Design review of a minibinder against a Microbacteriaceae cupin domain-containing protein

The starting design is a helical, 92-residue minibinder that lays helix 4 across its target, a cupin domain-containing protein from Microbacteriaceae, with support from helices 1 and 3. All structures here, and all gains, losses and ties in binding, are computed estimates, not measurements.

Target sequence: MTASFPIALTHGTGRKNTPELSDYDDVSEQWKETEFLADTDPNHVLAGAWEGEPGWVRFDSWPYTEICFIQSGRVEVEDATGRKEAFGAGDAFLIPVGFAGIWRTLEPTQKIFVGVPVSNP

Starting design: MSYADEWKEMMNEARELVRNGRGITPEMLRELLRRLEEMERRIEAEENPSERDLAIVRAMKRIVERALEEGISAEELYSYLYFYYKQVKAGE

On binder helix 4, Tyr82 and Phe83 cover a patch that includes target Leu46, Phe59 and Tyr64, while Lys86 pairs with target Glu35. Helix 1 presents Lys8, Arg15 and Arg19 to the target's acidic Glu20, Asp23 and Asp25. Helix 3 rests against target Pro42 and Pro121.

Each design is made from the parent sequence, meaning the best so far. Substituted residues always belong to the binder, and the partners they contact belong to the target.

1. This design combines p.Arg52Val, p.Arg62Thr, p.Glu76Met and p.Lys86Glu. Arg52 and Lys86 form salt bridges with target Asp39 and Glu35, respectively; the other two are peripheral. Modelling suggests much poorer binding, with no reliable placement of the binder. An acid facing Glu35 plausibly causes repulsion, though that substitution is not isolated.

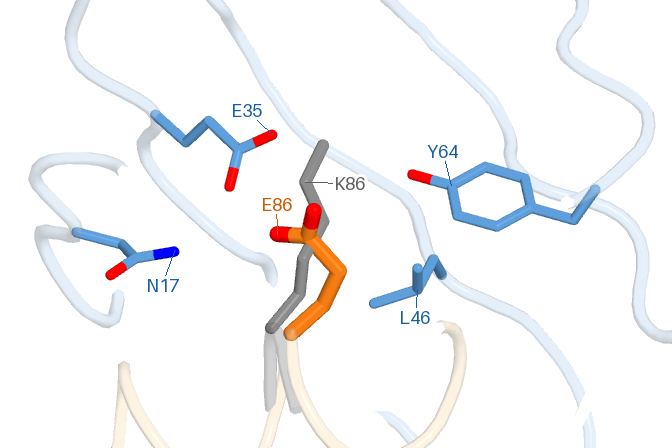
The p.Lys86Glu site, with the old side chain gray, the new one orange, and target Asn17, Glu35, Leu46 and Tyr64 blue. These views use one predicted model apiece and draw its polar contacts as dashes; the text goes by what most predictions agree on, which may be fewer bonds.

2. The substitutions are p.Glu76Tyr, p.Ser79Ala, p.Phe83His and p.Lys86Leu. Ser79 hydrogen-bonds to the target's Pro63 backbone, while Phe83 and Lys86 both lie against Leu46 and Tyr64. Relative to the parent sequence, the predicted interaction is far weaker. No dependable complex emerges; a more polar ring on the hydrophobic patch and the missing lysine charge could both contribute.

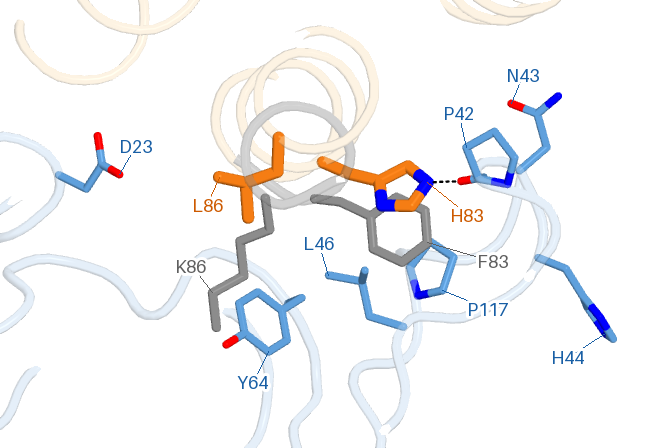
Substitutions p.Phe83His and p.Lys86Leu near target Leu46, Tyr64 and Pro117.

3. Next come p.Ala59Glu, p.Glu75Tyr, p.Glu76Asp and p.Ala90Lys. Ala59 touches target Pro121, Ala90 meets target Arg15 and Leu37, and both glutamates are marginal. Together, the substitutions undermine the modelled interaction. Tyr75 gains hydrogen bonds to the Trp62 and Gly98 backbones and Asp76 meets Val118, but both former alanine sites lose steady contact, perhaps because long charged side chains fit them poorly.

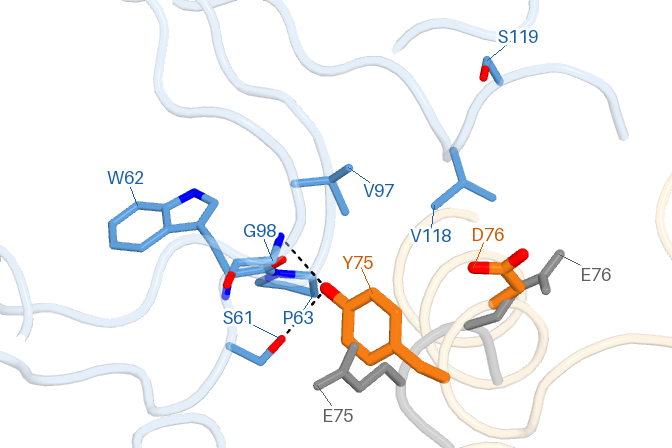
Substitutions p.Glu75Tyr and p.Glu76Asp with target Ser61, Trp62, Gly98 and Val118.

4. This design carries p.Asn12His, p.Arg15Gly, p.Arg52Tyr and p.Ile63Leu. Asn12 has no steady partner, binder Arg15 and Arg52 pair with target Asp25 and Asp39, and Ile63 touches Pro121. The variant shows essentially unchanged predicted binding and is not kept. Gly15 loses contact, but His12 hydrogen-bonds to Ser22 and Asp25, possibly compensating. Tyr52 retains contact with Pro42.

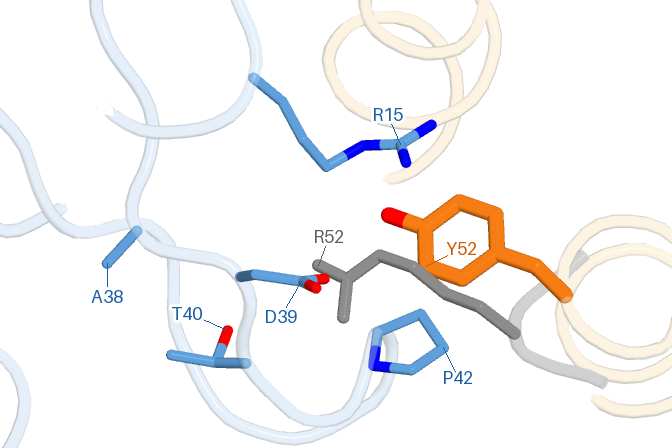
The p.Arg52Tyr site beside target Arg15, Asp39 and Pro42.

5. A single substitution, p.Glu75Arg, replaces a glutamate that grazes target Ser61. The change is neutral for computed binding and is set aside. Arg75 hydrogen-bonds to Ser61, but such a peripheral bond may offer little over one with water.

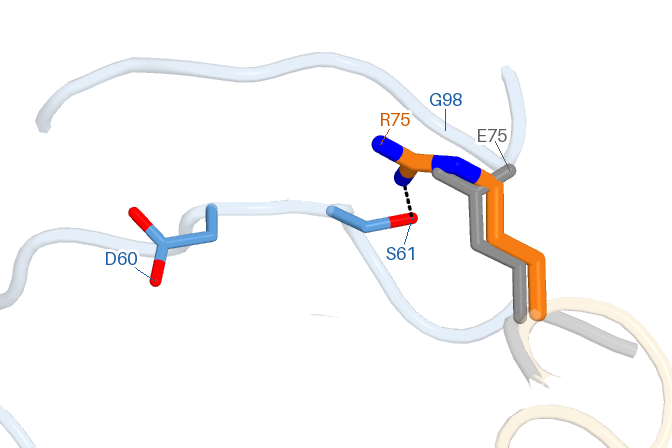
The p.Glu75Arg site with target Asp60, Ser61 and Gly98.

6. Here p.Arg52Gln, p.Ala55His, p.Arg62Leu and p.Lys86Arg come together. Ala55 and Arg62 scarcely reach the target, whereas Arg52 and Lys86 pair with its Asp39 and Glu35. Evaluation suggests much poorer binding, and the binder's position becomes uncertain. Arginine keeps the charge at 86 but may fit badly; the other substitutions could also be responsible.

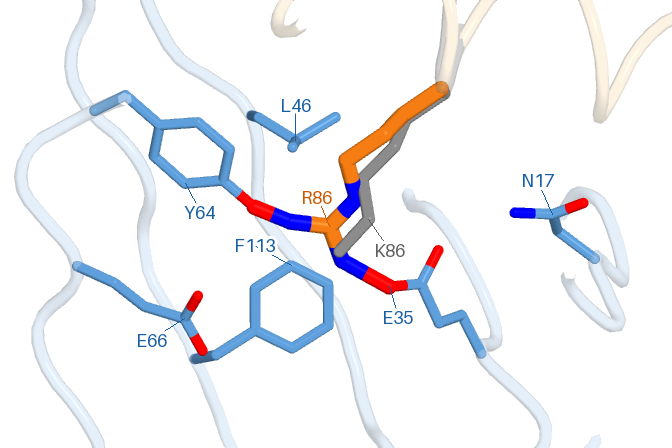
The p.Lys86Arg site among target Glu35, Leu46, Tyr64 and Glu66.

7. In p.Met11Phe, the outgoing methionine only brushes target Asp23. Relative to the parent sequence, the predicted interaction is stronger, and this design becomes the parent. Phe11 also only brushes Asp23, so its own contacts do not explain the gain. Binder Arg15 adds contacts with target Ser22 and Asp23 while Lys8 loses some, suggesting that helix 1 settles differently.

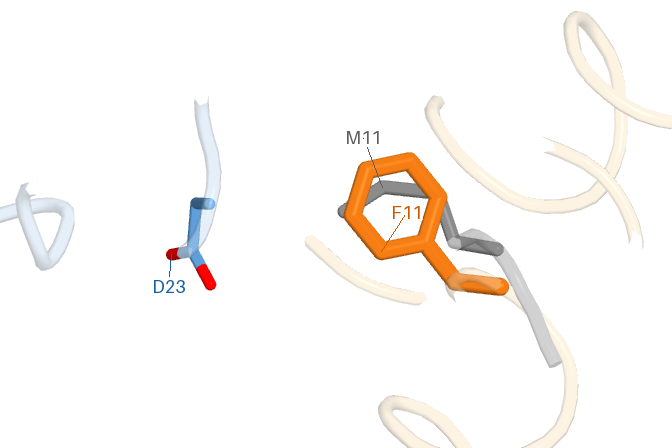
The p.Met11Phe site next to target Asp23.

8. The substitution p.Arg15Leu replaces an arginine that pairs with target Asp25 and hydrogen-bonds to the Ser22 and Asp23 backbones. As a result, the modelled interaction is severely undermined. Leu15 finds no lasting partner. This acidic stretch probably needs hydrogen-bond donors, which His12 may have supplied when design 4 lost the same arginine.

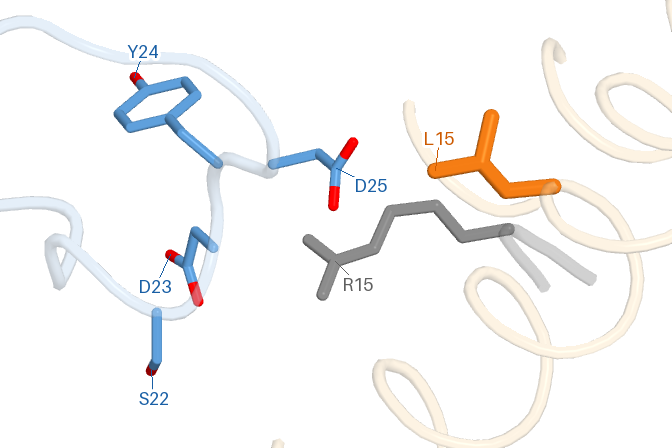
The p.Arg15Leu site facing target Ser22, Asp23, Tyr24 and Asp25.

9. With p.Lys86His, the residue replaced bridges to target Glu35, hydrogen-bonds to Tyr64 and lies along Leu46. The variant shows poorer predicted binding. His86 touches Pro19 instead, probably because a shorter, largely uncharged side chain cannot reproduce lysine's interactions.

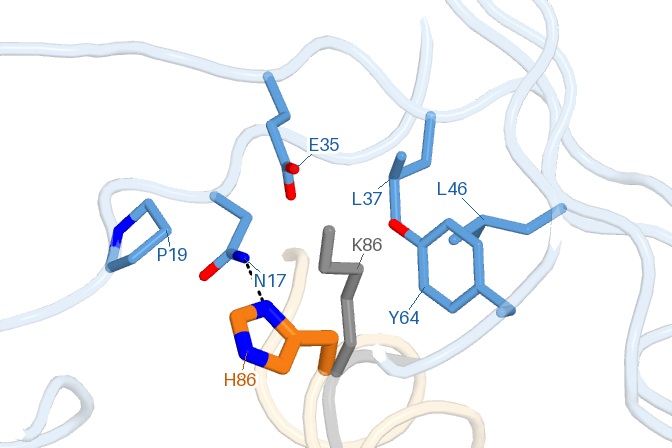
The p.Lys86His site with target Pro19, Glu35, Leu46 and Tyr64.

10. This design makes p.Ala55Ser, p.Arg66His, p.Glu75Gln and p.Glu76Trp, at positions that skim target Asn43, Asn120, Ser61 and Val118, respectively. The combined change hurts predicted binding. Ser55 and Gln75 form hydrogen bonds, and both new rings reach Pro121, but binder Arg15 loses its close fit against Asp23 and Asp25. Peripheral gains may come at the expense of helix 1.

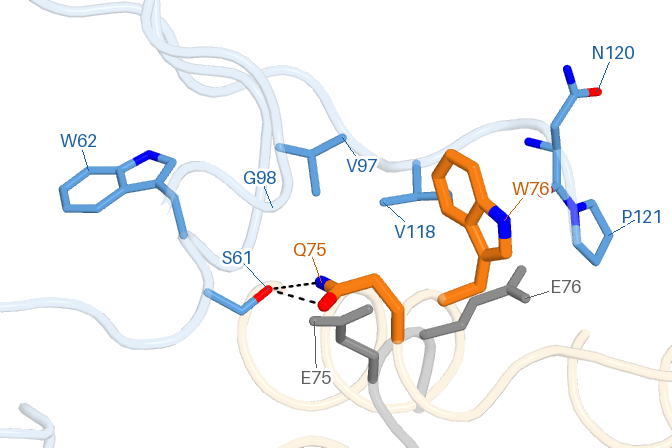
Substitutions p.Glu76Trp and p.Glu75Gln near target Ser61, Val118, Asn120 and Pro121.

11. The substitution p.Arg52Asp reverses a charge that rests against target Pro42 and the like-charged target Arg15. The calculation suggests poorer binding. Asp52 keeps only the Pro42 contact. A short acid may cover too little surface or be repelled by nearby Asp39, either of which would fit the tolerance of tyrosine in design 4.

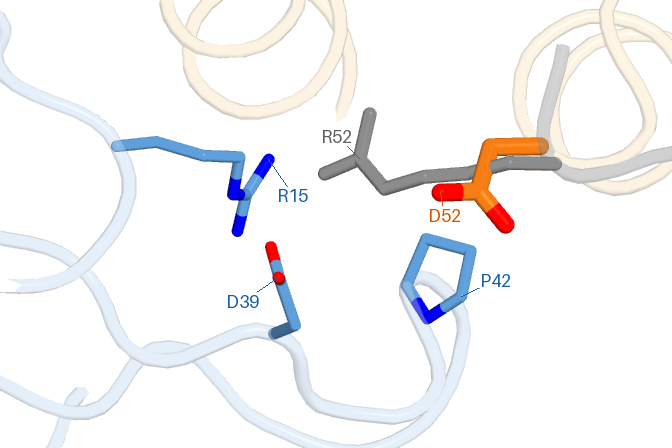
The p.Arg52Asp site with target Arg15, Asp39 and Pro42.

12. The substitutions are p.Val18Ile, p.Glu65Arg, p.Tyr78Phe and p.Gly91Trp. Val18 and Glu65 lack steady partners, Tyr78 touches target Pro63, and Gly91 shares a backbone hydrogen bond with target Lys16. Relative to the parent sequence, the predicted interaction is far stronger, and all four are carried forward. Trp91 spreads over target Arg15, Leu37, Ala38 and Asp39, while Phe78 adds Phe59. Ile18 makes little contact and Arg65 nothing steady, so surface buried by the two rings is the likeliest explanation, though neither is tested alone.

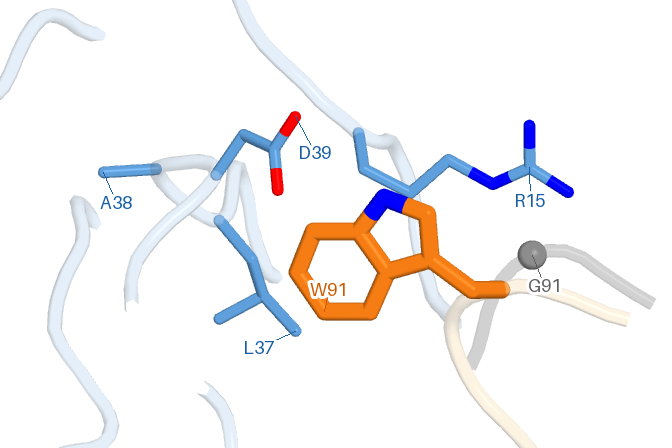
The p.Gly91Trp site with target Arg15, Leu37, Ala38 and Asp39, the old binder overlaid on the new pose.

13. In p.Ala90Phe, the original alanine touches target Asn17 and hydrogen-bonds through its backbone to target Arg15. The substitution undermines the computed interaction. Phe90 adds contacts with Glu35, Leu37 and Leu46, yet binder Lys86 and Lys89 lose hydrogen bonds. The ring seems to crowd its polar neighbours.

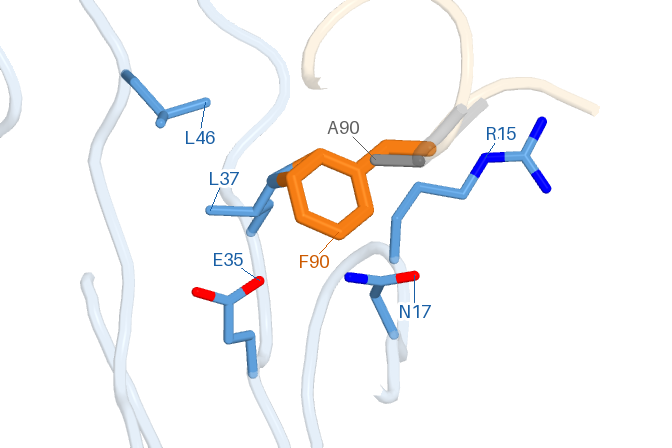
The p.Ala90Phe site among target Asn17, Glu35, Leu37 and Leu46.

14. This design combines p.Lys8Tyr, p.Tyr85Asp, p.Lys86His and p.Glu92Leu. Lys8 pairs with target Glu20 and Asp23, Tyr85 hydrogen-bonds to Asp23, Lys86 pairs with Glu35, and the Glu92 backbone meets target Arg15. The variant shows much poorer predicted binding and no trustworthy docked arrangement. Removing two lysines and adding an acid opposite an acidic surface probably spoils the charge match.

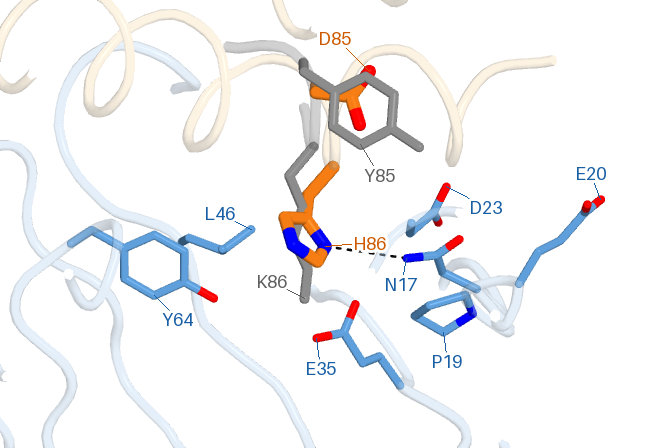
Substitutions p.Lys86His and p.Tyr85Asp near target Glu20, Asp23, Glu35 and Tyr64.

15. Next are p.Arg66Lys, p.Lys86Ile, p.Lys89Thr and p.Ala90Val. Arg66 is peripheral, Lys86 engages target Glu35 and Tyr64, Lys89 hydrogen-bonds to Asn17 and Thr18, and Ala90 touches Asn17. The change greatly hurts predicted binding. Lys66 reaches Pro121 and Val90 reaches Leu37, but Ile86 retains only Leu46 and Thr89 hardly meets Asn17. The lost polar bonds likely outweigh the added packing.

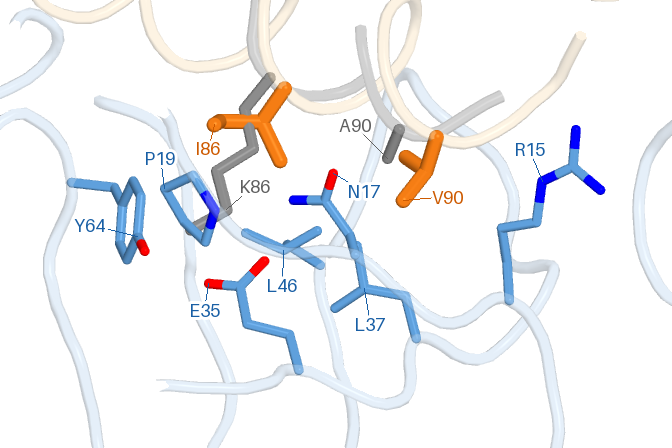
Substitutions p.Ala90Val and p.Lys86Ile with target Asn17, Glu35, Leu37 and Leu46.

16. The substitutions are p.Arg62Gln, p.Glu75Ser, p.Gln87Ala and p.Lys89Ser. The first two sites are marginal; Gln87 hydrogen-bonds to the target's Pro42 and Val45 backbones, and Lys89 to Asn17 and Thr18. Modelling suggests much poorer binding. Ser75 bonds to Ser61, but Ala87 and Ser89 make only glancing contact, probably being too short to anchor this end of helix 4.

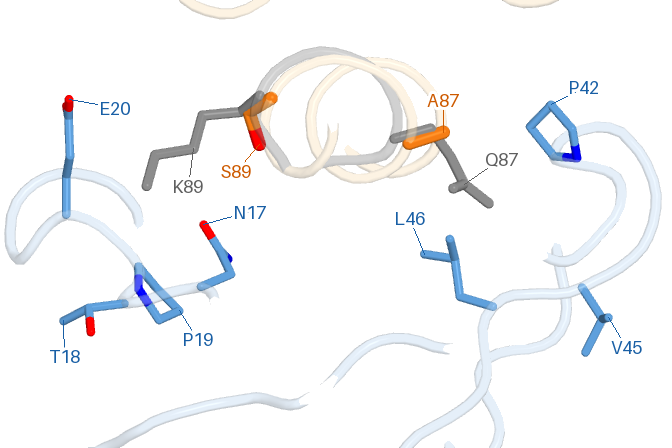
Substitutions p.Gln87Ala and p.Lys89Ser near target Asn17, Thr18, Pro42 and Val45.

17. This design carries p.Arg19Lys, p.Glu75Arg, p.Ser79Ala and p.Tyr80Trp. Arg19 pairs with target Asp25, Glu75 grazes Ser61, and Ser79 and Tyr80 hydrogen-bond to the Pro63 and Ser119 backbones. The predicted interaction is neither clearly stronger nor weaker, so the parent sequence stays. Lys19 keeps the salt bridge, and Trp80 extends along Pro117 to Pro121. That wider contact may be offset by the loss of the Ser79 hydrogen bond and binder Arg15's salt bridge.

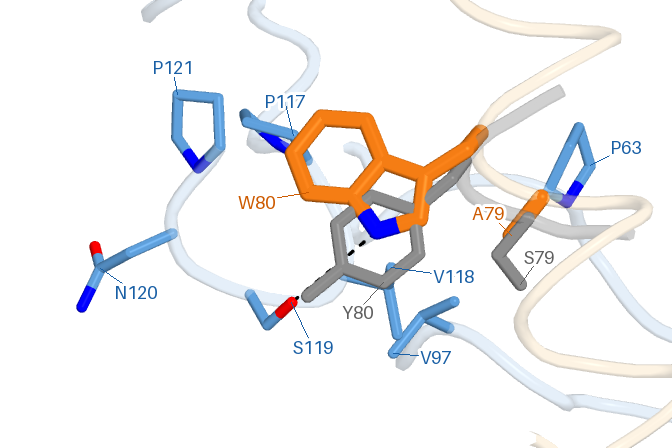
Substitutions p.Tyr80Trp and p.Ser79Ala with target Pro63 and Pro117 through Pro121.

18. Here the substitutions are p.Phe78Met, p.Lys86Tyr, p.Gln87Phe and p.Trp91Met. Phe78 and Trp91 cover the target's Phe59 and Leu37 patches, while Lys86 and Gln87 bond to Glu35 and Pro42. Together they severely undermine the modelled interaction, leaving no credible binding mode. Losing polar anchors and aromatic packing at once is a plausible cause.

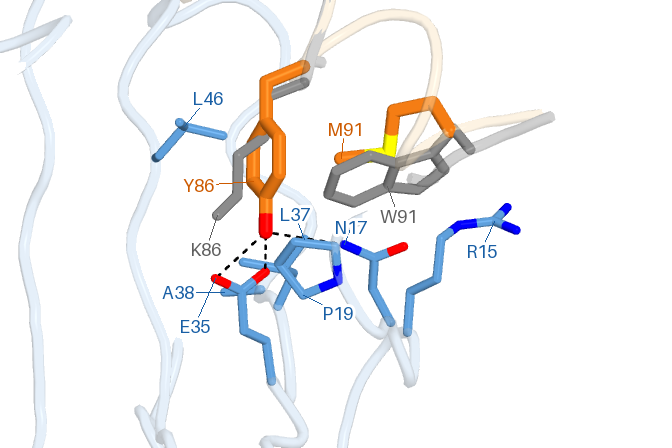
Substitutions p.Lys86Tyr and p.Trp91Met near target Arg15, Glu35, Leu37 and Leu46.

The best overall is design 12, which carries p.Met11Phe, p.Val18Ile, p.Glu65Arg, p.Tyr78Phe and p.Gly91Trp. Its interface is modelled with confidence, and its predicted binding is far better than that of the starting design.

Final design: MSYADEWKEMFNEARELIRNGRGITPEMLRELLRRLEEMERRIEAEENPSERDLAIVRAMKRIVRRALEEGISAEELFSYLYFYYKQVKAWE

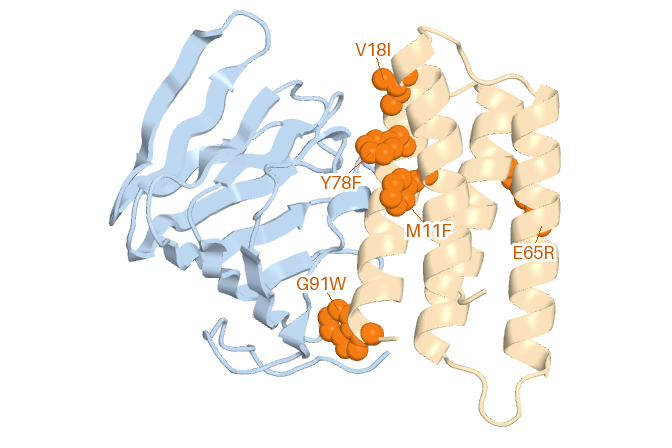
The final complex, with the target pale blue, the binder pale orange and side chains that differ from the start as orange spheres.

The predictions favor a helix 4 that combines aromatic packing with long polar side chains. Binder Phe78, Tyr82 and Phe83 cover the target's Leu46, Phe59, Pro63 and Tyr64, and Trp91 covers the patch around target Leu37. Lysine is favored at binder position 86, opposite target Glu35: every design replacing it fares worse, although only histidine is tested alone. Combined substitutions also support keeping Gln87 and Lys89 for their hydrogen bonds, with a small residue beside them at 90.

Elsewhere on the binder, the models prefer phenylalanine at 11 and donors such as Arg15 facing target Ser22 to Asp25. They argue against aspartate at 52, bulk at 90 and nonpolar replacements for the polar anchors. Extra contacts around binder positions 75 and 76 bring no predicted gain in any design that makes them.